# Designing a minibinder against RluA

A loop tryptophan is the landmark of this site on RluA, a dual-specificity RNA pseudouridine synthase from Pseudomonadota. The site is mostly loops, dotted with arginines and lysines, and its intended partner is a 64-residue minibinder.

Target sequence: MLRPVIYNPPTHLKLDILYQDNDLIALNKPSGLLSVPGRGDDKQDCMHSRLQLEHPRALVIHRLDMPTSGLILFALNKEMQKRMSMLFEKKQINKQYIAKVHGVLKDKKGTIDQPLITDWINRPRQKIDYKNGKQSKTKYTLISSDNNNTSIVMLEPVTGRSHQLRVHMSSLGHAILGDDIYGTYQSRNASSRLLLHAEKINFIHPLTNKEINISCNVDFYEL

Starting binder: MDDRPYLMDAEDLRDLLEQYKRKKGSSPELKEIMGMVEKIEREGGHDAKAFYEAYELFLKLIAQ

Modelled complex:
């Protein structure tokens, strides 16, 4: 069960630009900042509105969960917005996340295919539902484990359902640390933020046909 | 119930509308909200204003 939380995003306004061309910009979204505006005067500060201060024509093409950090893309014109939306819909964008999770994974690699749906009673919570859920697929690869019963896992979402990586890792018994929705009391309190980060993205630029590879480092993951 | 709609997107609202439809059937109000969500999804951007307009209508629908 979720607790009400006052929206208190990071106050540093300088954009962390990872890539930019005439059509597209990639930013490193900090944890705790909304991707797009929320409801009410107190939730208008978000990654999109901060970007619009420097790029008034910036357009949303996808979102990260509020507590998730890392790579987020914005289009700089409507044609690019349309083309990128089509690439997302057709699953032609390869995304890689890094997570620090509870426990030591038994398998070095695996796939989670459990279908997801919004939990009516406990919204905004998502749940696994084999009857009415929509197809959801996450590939995982164990990177390392430590002596504190935690693991670093690379995650490749094949589909993009809300909270997918968080629900899928929790369903394995390996909740992402700091997850206040899907974690246990212990794993939720093991970090002050969700330890999930959008690390890498790869796709073919739909207007130039060049391969785009963008990476974004995070401080809780060090080799 | 945790009513933090800023943690949801248009697809989540579609899931809720479909669940409502299965229990209560279709109505002009439901079809209007479904159309609003479809437009948000087709336009590729996560239009926050449109989303919250649709969500408010959804709340009115379920409150009756």
């Amino acid at each position: 069960m979720l607790r009400p939380v006052i929206y208190n995003p990071p106050t540093h306004l300088k954009l962390d630009i990872l890539y930019q061309d005439n059509d597209l910009i990639a930013l490193n979204k900090p944890s705790g900042l909304l991707s797009v505006p929320g409801r009410g005067d107190d939730k208008q500060d978000c990654m999109h509105s901060r970007l619009q201060l420097e790029h008034p024509r910036a357009l949303v093409i996808h979102r990260l969960d509020m507590p998730t950090s890392g790579l987020i893309l914005f289009a700089l014109n409507k044609e690019m917005q349309k083309r990128m939306s089509m690439l997302f819909e057709k699953k032609q964008i390869n995304k890689q996340y890094i997570a620090k999770v509870h426990g030591v994974l038994k398998d070095k690699k695996g796939t989670i295919d459990q279908p997801l749906i919004t939990d009516w009673i406990n919204r905004p919570r998502q749940k696994i539902d084999y009857k009415n859920g929509k197809q959801s697929k996450t590939k995982y690869t164990l990177i390392s484990s430590d002596n504190n019963n935690t693991s670093i896992v690379m995650l490749e979402p094949v589909t993009g359902r809300s909270h997918q990586l968080r629900v899928h890792m929790s369903s394995l018994g390996h909740a992402i640390l700091g997850d206040d929705i899907y974690g246990t009391y212990q794993s939720r309190n093991a970090s002050s933020r969700l330890l999930l980060h959008a690390e890498k993205i790869n796709f073919i630029h739909p207007l130039t046909n060049k391969e785009i590879n963008i990476s974004c480092n995070v401080d809780f993951y060090e080799l | 119930m945790d009513d933090r709609p800023y943690l949801m997107d248009a697809e989540d609202l579609r899931d809720l509308l479909e669940q409502y439809k299965r229990k209560k059937g279709s109505s002009p109000e439901l079809k209007e909200i479904m159309g609003m969500v479809e437009k948000i999804e087709r336009e590729g951007g996560h239009d926050a204003k449109a989303f919250y307009e649709a969500y408010e209508l959804f709340l009115k629908l379920i409150a009756q």

The binder's first and third helices meet at that tryptophan, target W120, while its N-terminal loop lies along target L34, M66 and P124. Each variant mutates the working design, meaning the best binder so far. Every structure and binding outcome here is predicted, not measured.

Variant 1. Y6->V shrinks a binder loop tyrosine that rests against target L34 and K43. Predicted binding is sharply reduced. The binder can no longer be placed reliably, so there are no new contacts to read, but valine is probably too short to fill in for the ring.

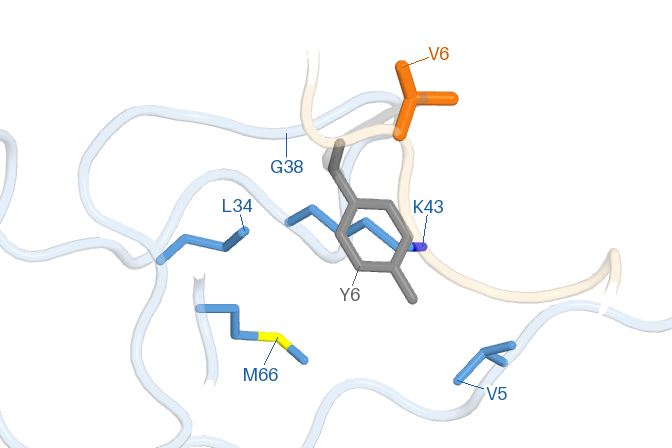
Y6->V, with the old side chain in gray, the new one in orange, and target residues including L34, K43 and M66 in blue. Each close-up shows one of several predicted models, with close polar atoms joined by dashes; the text follows the consensus of the predictions, so the two can differ.

Variant 2. D9->Q replaces a loop aspartate that hydrogen-bonds to target S162. The calculation strongly disfavors it and finds no dependable arrangement of the complex. Either the lost charge or the added length could be responsible.

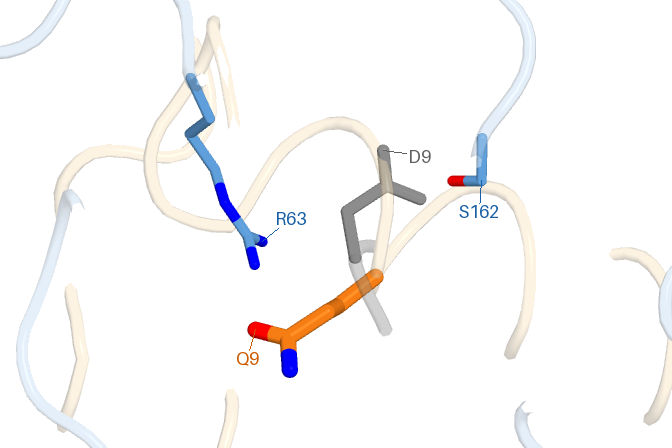
D9->Q laid onto the earlier design's pose, beside target R63 and S162.

Variant 3. R4->L removes a loop arginine that touches target L2 and hydrogen-bonds to the backbone of target R3. Predicted binding is essentially unchanged, and R4 stays. Leucine lies against target L2 and P124, so nonpolar contact may offset the missing bond.

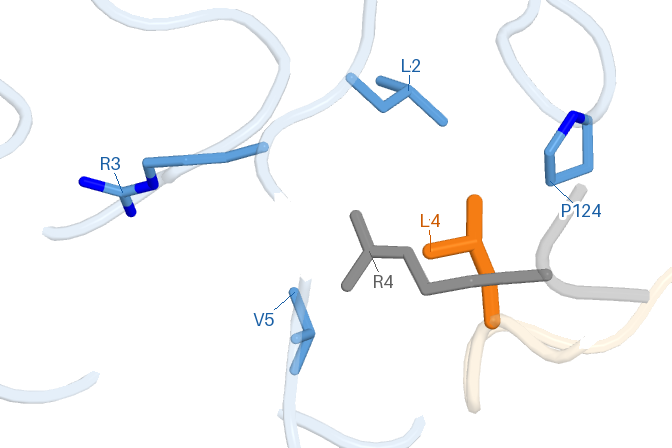
R4->L with target L2, R3, V5 and P124.

Variant 4. D9->N puts a similarly sized amide in place of the aspartate bonded to target S162. It is predicted to be tolerated, without a gain, and is not kept. Asparagine preserves the bond, suggesting that glutamine's problem is length rather than lack of charge.

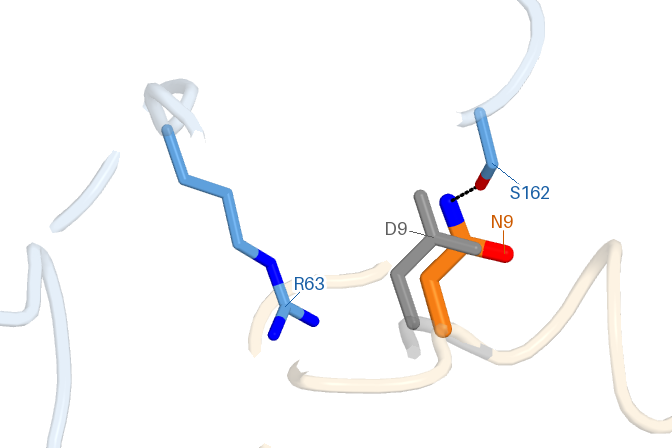
D9->N beside target R63 and S162.

Variant 5. L7->F enlarges a loop leucine that contacts target M66 and P124. The predicted effect is neutral, so leucine remains. Binder F7 takes over from its neighbor M8 in making a backbone hydrogen bond to target R63, and binder Y6 moves to target D180 and I181. The loop seems to trade one set of contacts for a comparable one.

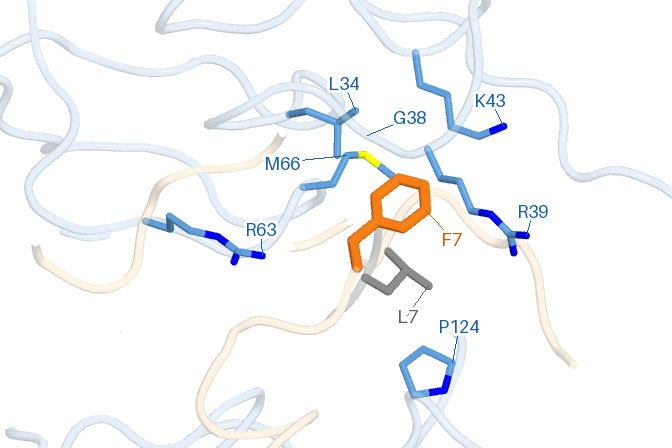
L7->F among target residues including R63, M66 and P124.

Variant 6. F58->Y adds a hydroxyl to a third-helix ring that leans on target W120. This is expected to hurt badly, and no trustworthy pose emerges. The hydroxyl may be hard to accommodate there, though no contacts are available to confirm it.

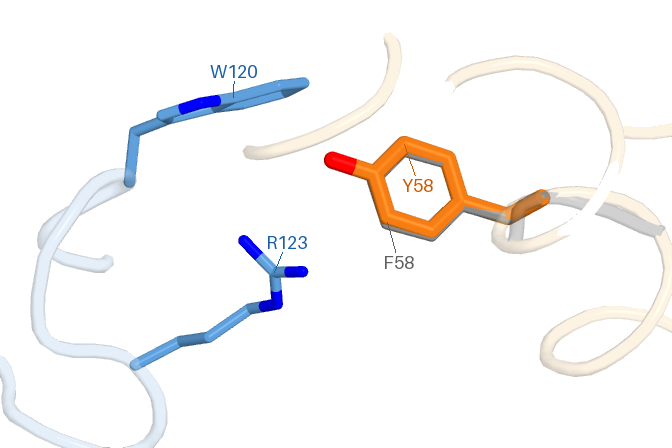
F58->Y laid onto the earlier design's pose, near target W120 and R123.

Variant 7. L7->D puts an acid where leucine meets target M66 and P124. Predicted binding is improved, and this becomes the working design. Aspartate hydrogen-bonds to the backbone of target M66, while binder D3 and P5 gain contacts with target R39. These gains apparently outweigh sitting near the like charge of target D65.

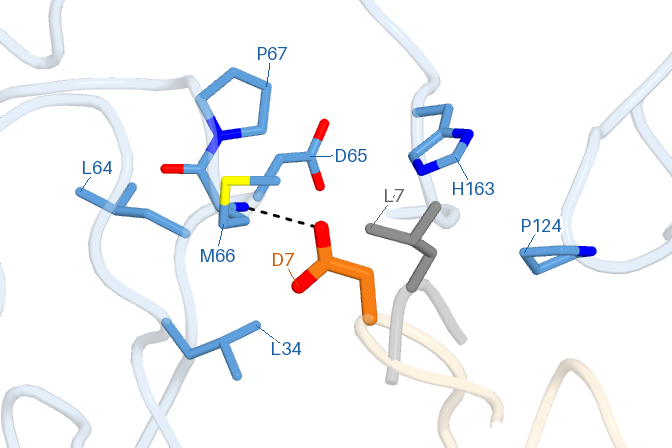
L7->D with target residues including D65, M66 and P124.

Variant 8. Y52->F strips the hydroxyl from a third-helix tyrosine that covers target G38 and R39 and hydrogen-bonds to the target backbone at P37 and R39. The calculation shows little difference, and tyrosine stays. Phenylalanine loses the bonds but keeps the packing, so the ring probably matters more.

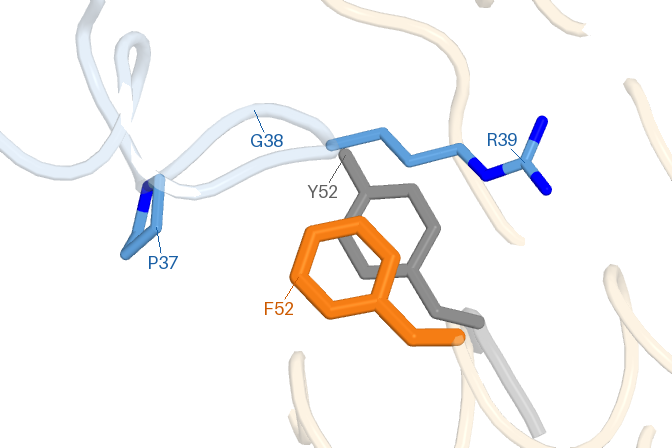
Y52->F beside target P37, G38 and R39.

Variant 9. D15->V replaces a first-helix aspartate that touches target I117, hydrogen-bonds to target T118 and forms a salt bridge with target K134. The predicted effect is negative. Valine touches the same residues, but packing alone seems a poor substitute for the polar bonds.

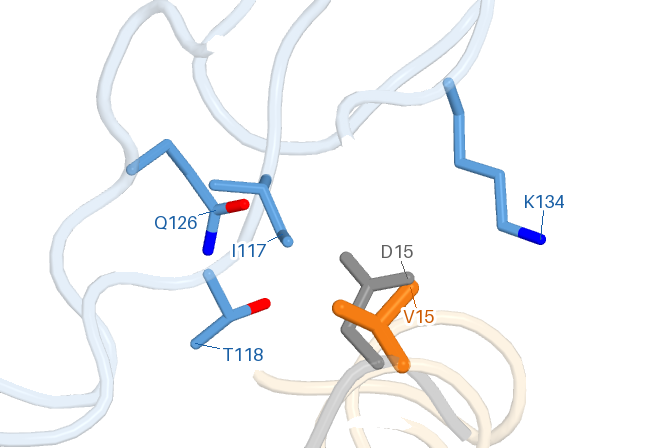
D15->V with target I117, T118, Q126 and K134.

Variant 10. G44->Q gives a side chain to a loop glycine that only grazes target S85. Predicted binding holds about level, and the mutation is dropped. Glutamine finds no lasting partner on the target, which likely explains why.

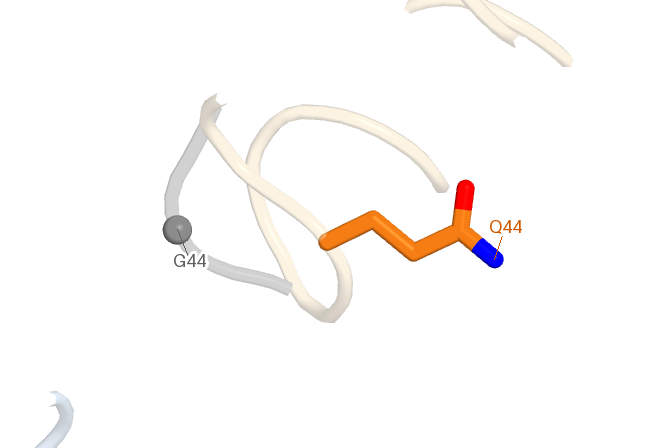
G44->Q with the old binder laid onto the new pose and no target residue close enough to draw.

Variant 11. D7->E lengthens the acid that sits against target D65 and bonds to the backbone of target M66. The calculation has no clear preference, so aspartate stays. Glutamate contacts target P124 and hydrogen-bonds to target H163, suggesting that an acid here has a choice of partners.

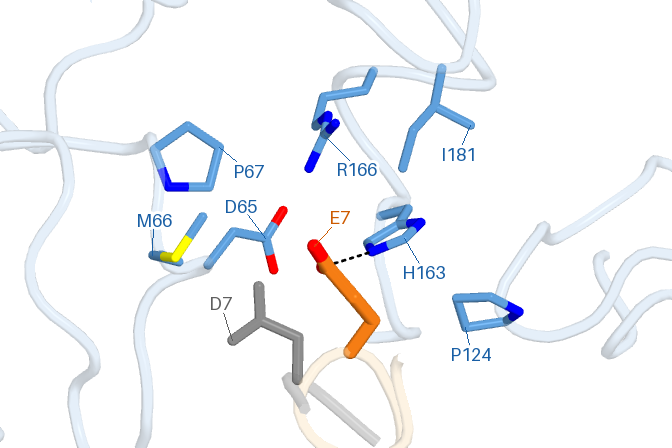
D7->E among target residues including D65, M66, P124 and H163.

Variant 12. E11->N shortens and neutralizes a first-helix glutamate that forms a salt bridge with target R161. The mutation is predicted to be advantageous and is carried forward. Asparagine hardly reaches that arginine, while binder D15 gains packing against target T118. The helix may settle better, but the contacts do not clearly explain the result.

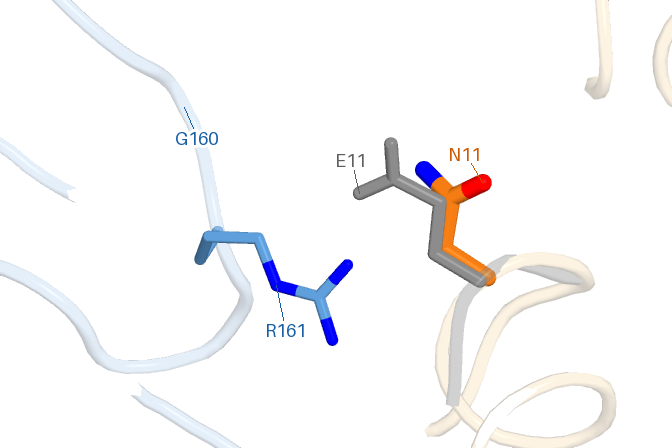
E11->N beside target G160 and R161.

Variant 13. M1->D, D7->S and Q19->F come together. In the working design, M1 brushes target R123, and D7 now only skims target M66, H163 and nearby residues. Binder Q19 lies against target I117 and W120 and bonds to the backbone of target T118. The set is predicted to be severely damaging, leaving the binder's position uncertain. Losing the glutamine's bond may contribute, but no single mutation can be blamed.

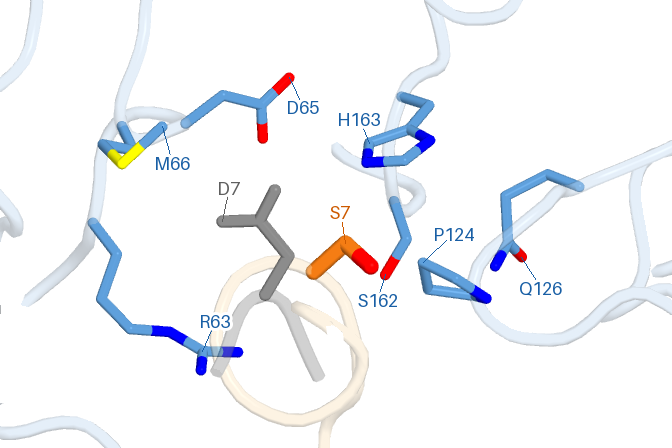
D7->S with target residues including R63, D65, M66 and H163.

Variant 14. I62->E puts a charge in place of a third-helix isoleucine resting on target W120. Favored by the calculation, it joins the working design. Glutamate still touches the tryptophan, now hydrogen-bonds to it, and forms a salt bridge with target R123. A carboxylate plausibly suits a spot where an indole NH and a positive charge lie close together.

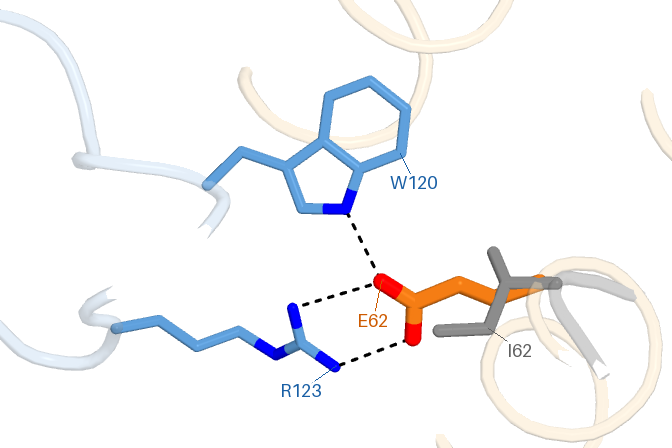
I62->E beside target W120 and R123.

Variant 15. P5->D, D9->N and A48->R are combined. Binder P5 has no consistent target contact, D9 now just brushes target R63 and S162, and binder A48 grazes target P37. The predicted effect is positive, and all three are kept. The new aspartate forms a salt bridge with target R39, the asparagine stays in light contact, and the arginine meets target V36 despite the nearby positive charge of target R63. The salt bridge is a plausible cause, but it is not tested alone.

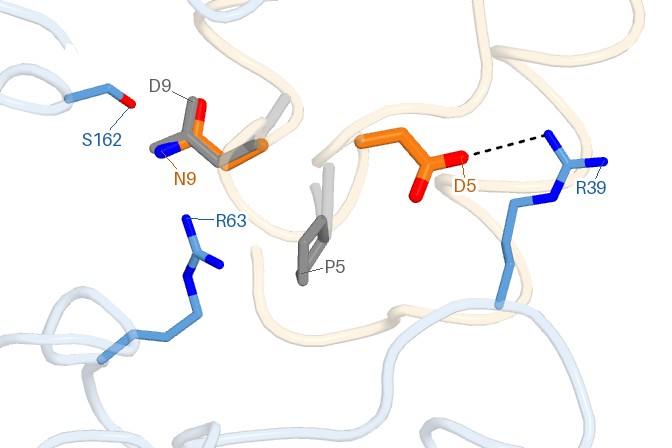
P5->D and D9->N with target R39, R63 and S162, the old binder laid onto the new pose.

Variant 16. R48->W replaces the third-helix arginine lying against target V36 and near target R63. Predicted binding is about the same, and arginine stays. Tryptophan covers target V36 and P37 and removes the like-charge pairing, but binder D7 and D12 lose hydrogen bonds to target R63 and Q126, respectively. The changes may cancel.

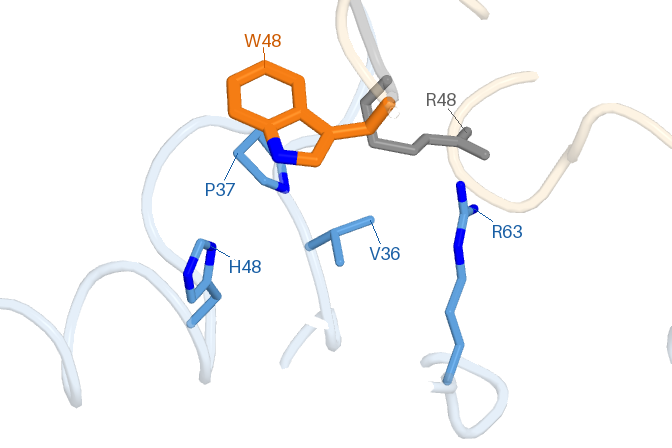
R48->W with target V36, P37, H48 and R63.

Variant 17. E62->I restores isoleucine where glutamate bonds to target W120 and R123. Predicted binding is reduced, so glutamate remains. Isoleucine touches the tryptophan but makes neither the hydrogen bond nor the salt bridge, supporting the idea that these polar links matter.

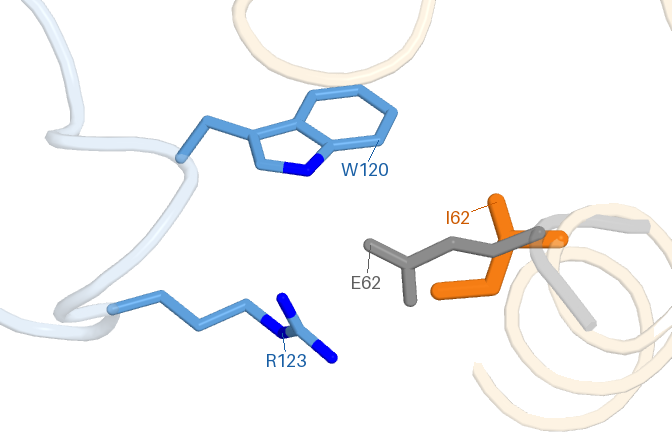
E62->I beside target W120 and R123.

Variant 18. N11->Y, Y52->E and F58->Y are made at once. Binder N11 skims target R161, binder Y52 covers target G38 and R39, and binder F58 now only grazes target W120 and R123. Together they are expected to hurt greatly. Binder E52 forms a salt bridge with target R39, binder Y58 hydrogen-bonds to target W120, and binder Y11 makes little contact. Those new bonds do not explain the drop. F58->Y is a suspect given variant 6, but the blame cannot be divided here.

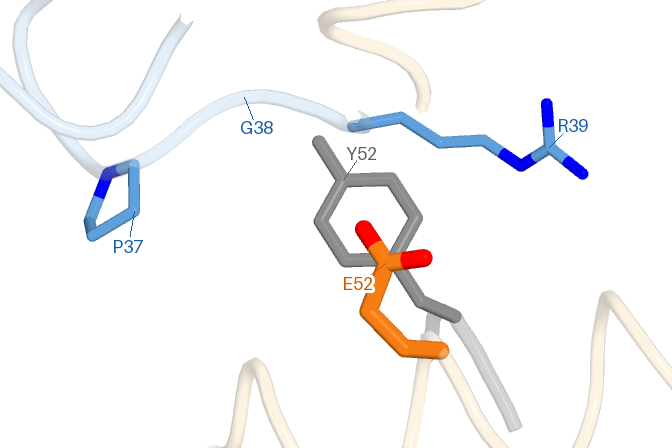
Y52->E beside target P37, G38 and R39.

The best design overall is variant 15, whose predicted binding is greatly improved over the start. It carries P5->D, L7->D, D9->N, E11->N, A48->R and I62->E.

Final binder: MDDRDYDMNANDLRDLLEQYKRKKGSSPELKEIMGMVEKIEREGGHDRKAFYEAYELFLKLEAQ

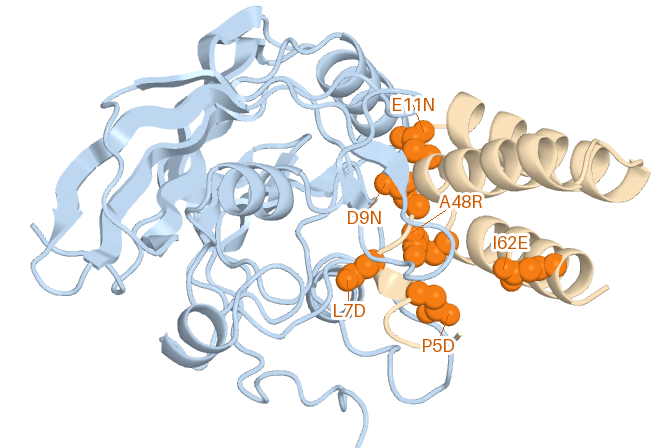
The whole final complex, with the target in pale blue, the binder in pale orange, and side chains that differ from the start as orange spheres.

The predictions favor a binder that surrounds target W120 and offers well-placed acids to the site's polar groups. Binder L16, Q19, Y20 and K23 lie against the tryptophan, while glutamate is preferred to isoleucine at position 62, where it links target W120 and R123. Binder D12 and D15 hydrogen-bond to target T118, with the latter also pairing with target K134 and R161.

In the binder's N-terminal loop, the calculation favors tyrosine over valine at 6, either acid at 7, and a short polar side chain at 9. Aspartate at 5, facing target R39, belongs to a favored combination. Elsewhere in the binder, either tyrosine or phenylalanine serves at 52, and positions 4, 44 and 48 tolerate the alternatives tried.

The predictions argue against valine at binder positions 6 and 15, glutamine at 9 and tyrosine at 58. They also caution against chasing every salt bridge: at binder position 11, a neutral asparagine is favored over a glutamate that pairs with target R161.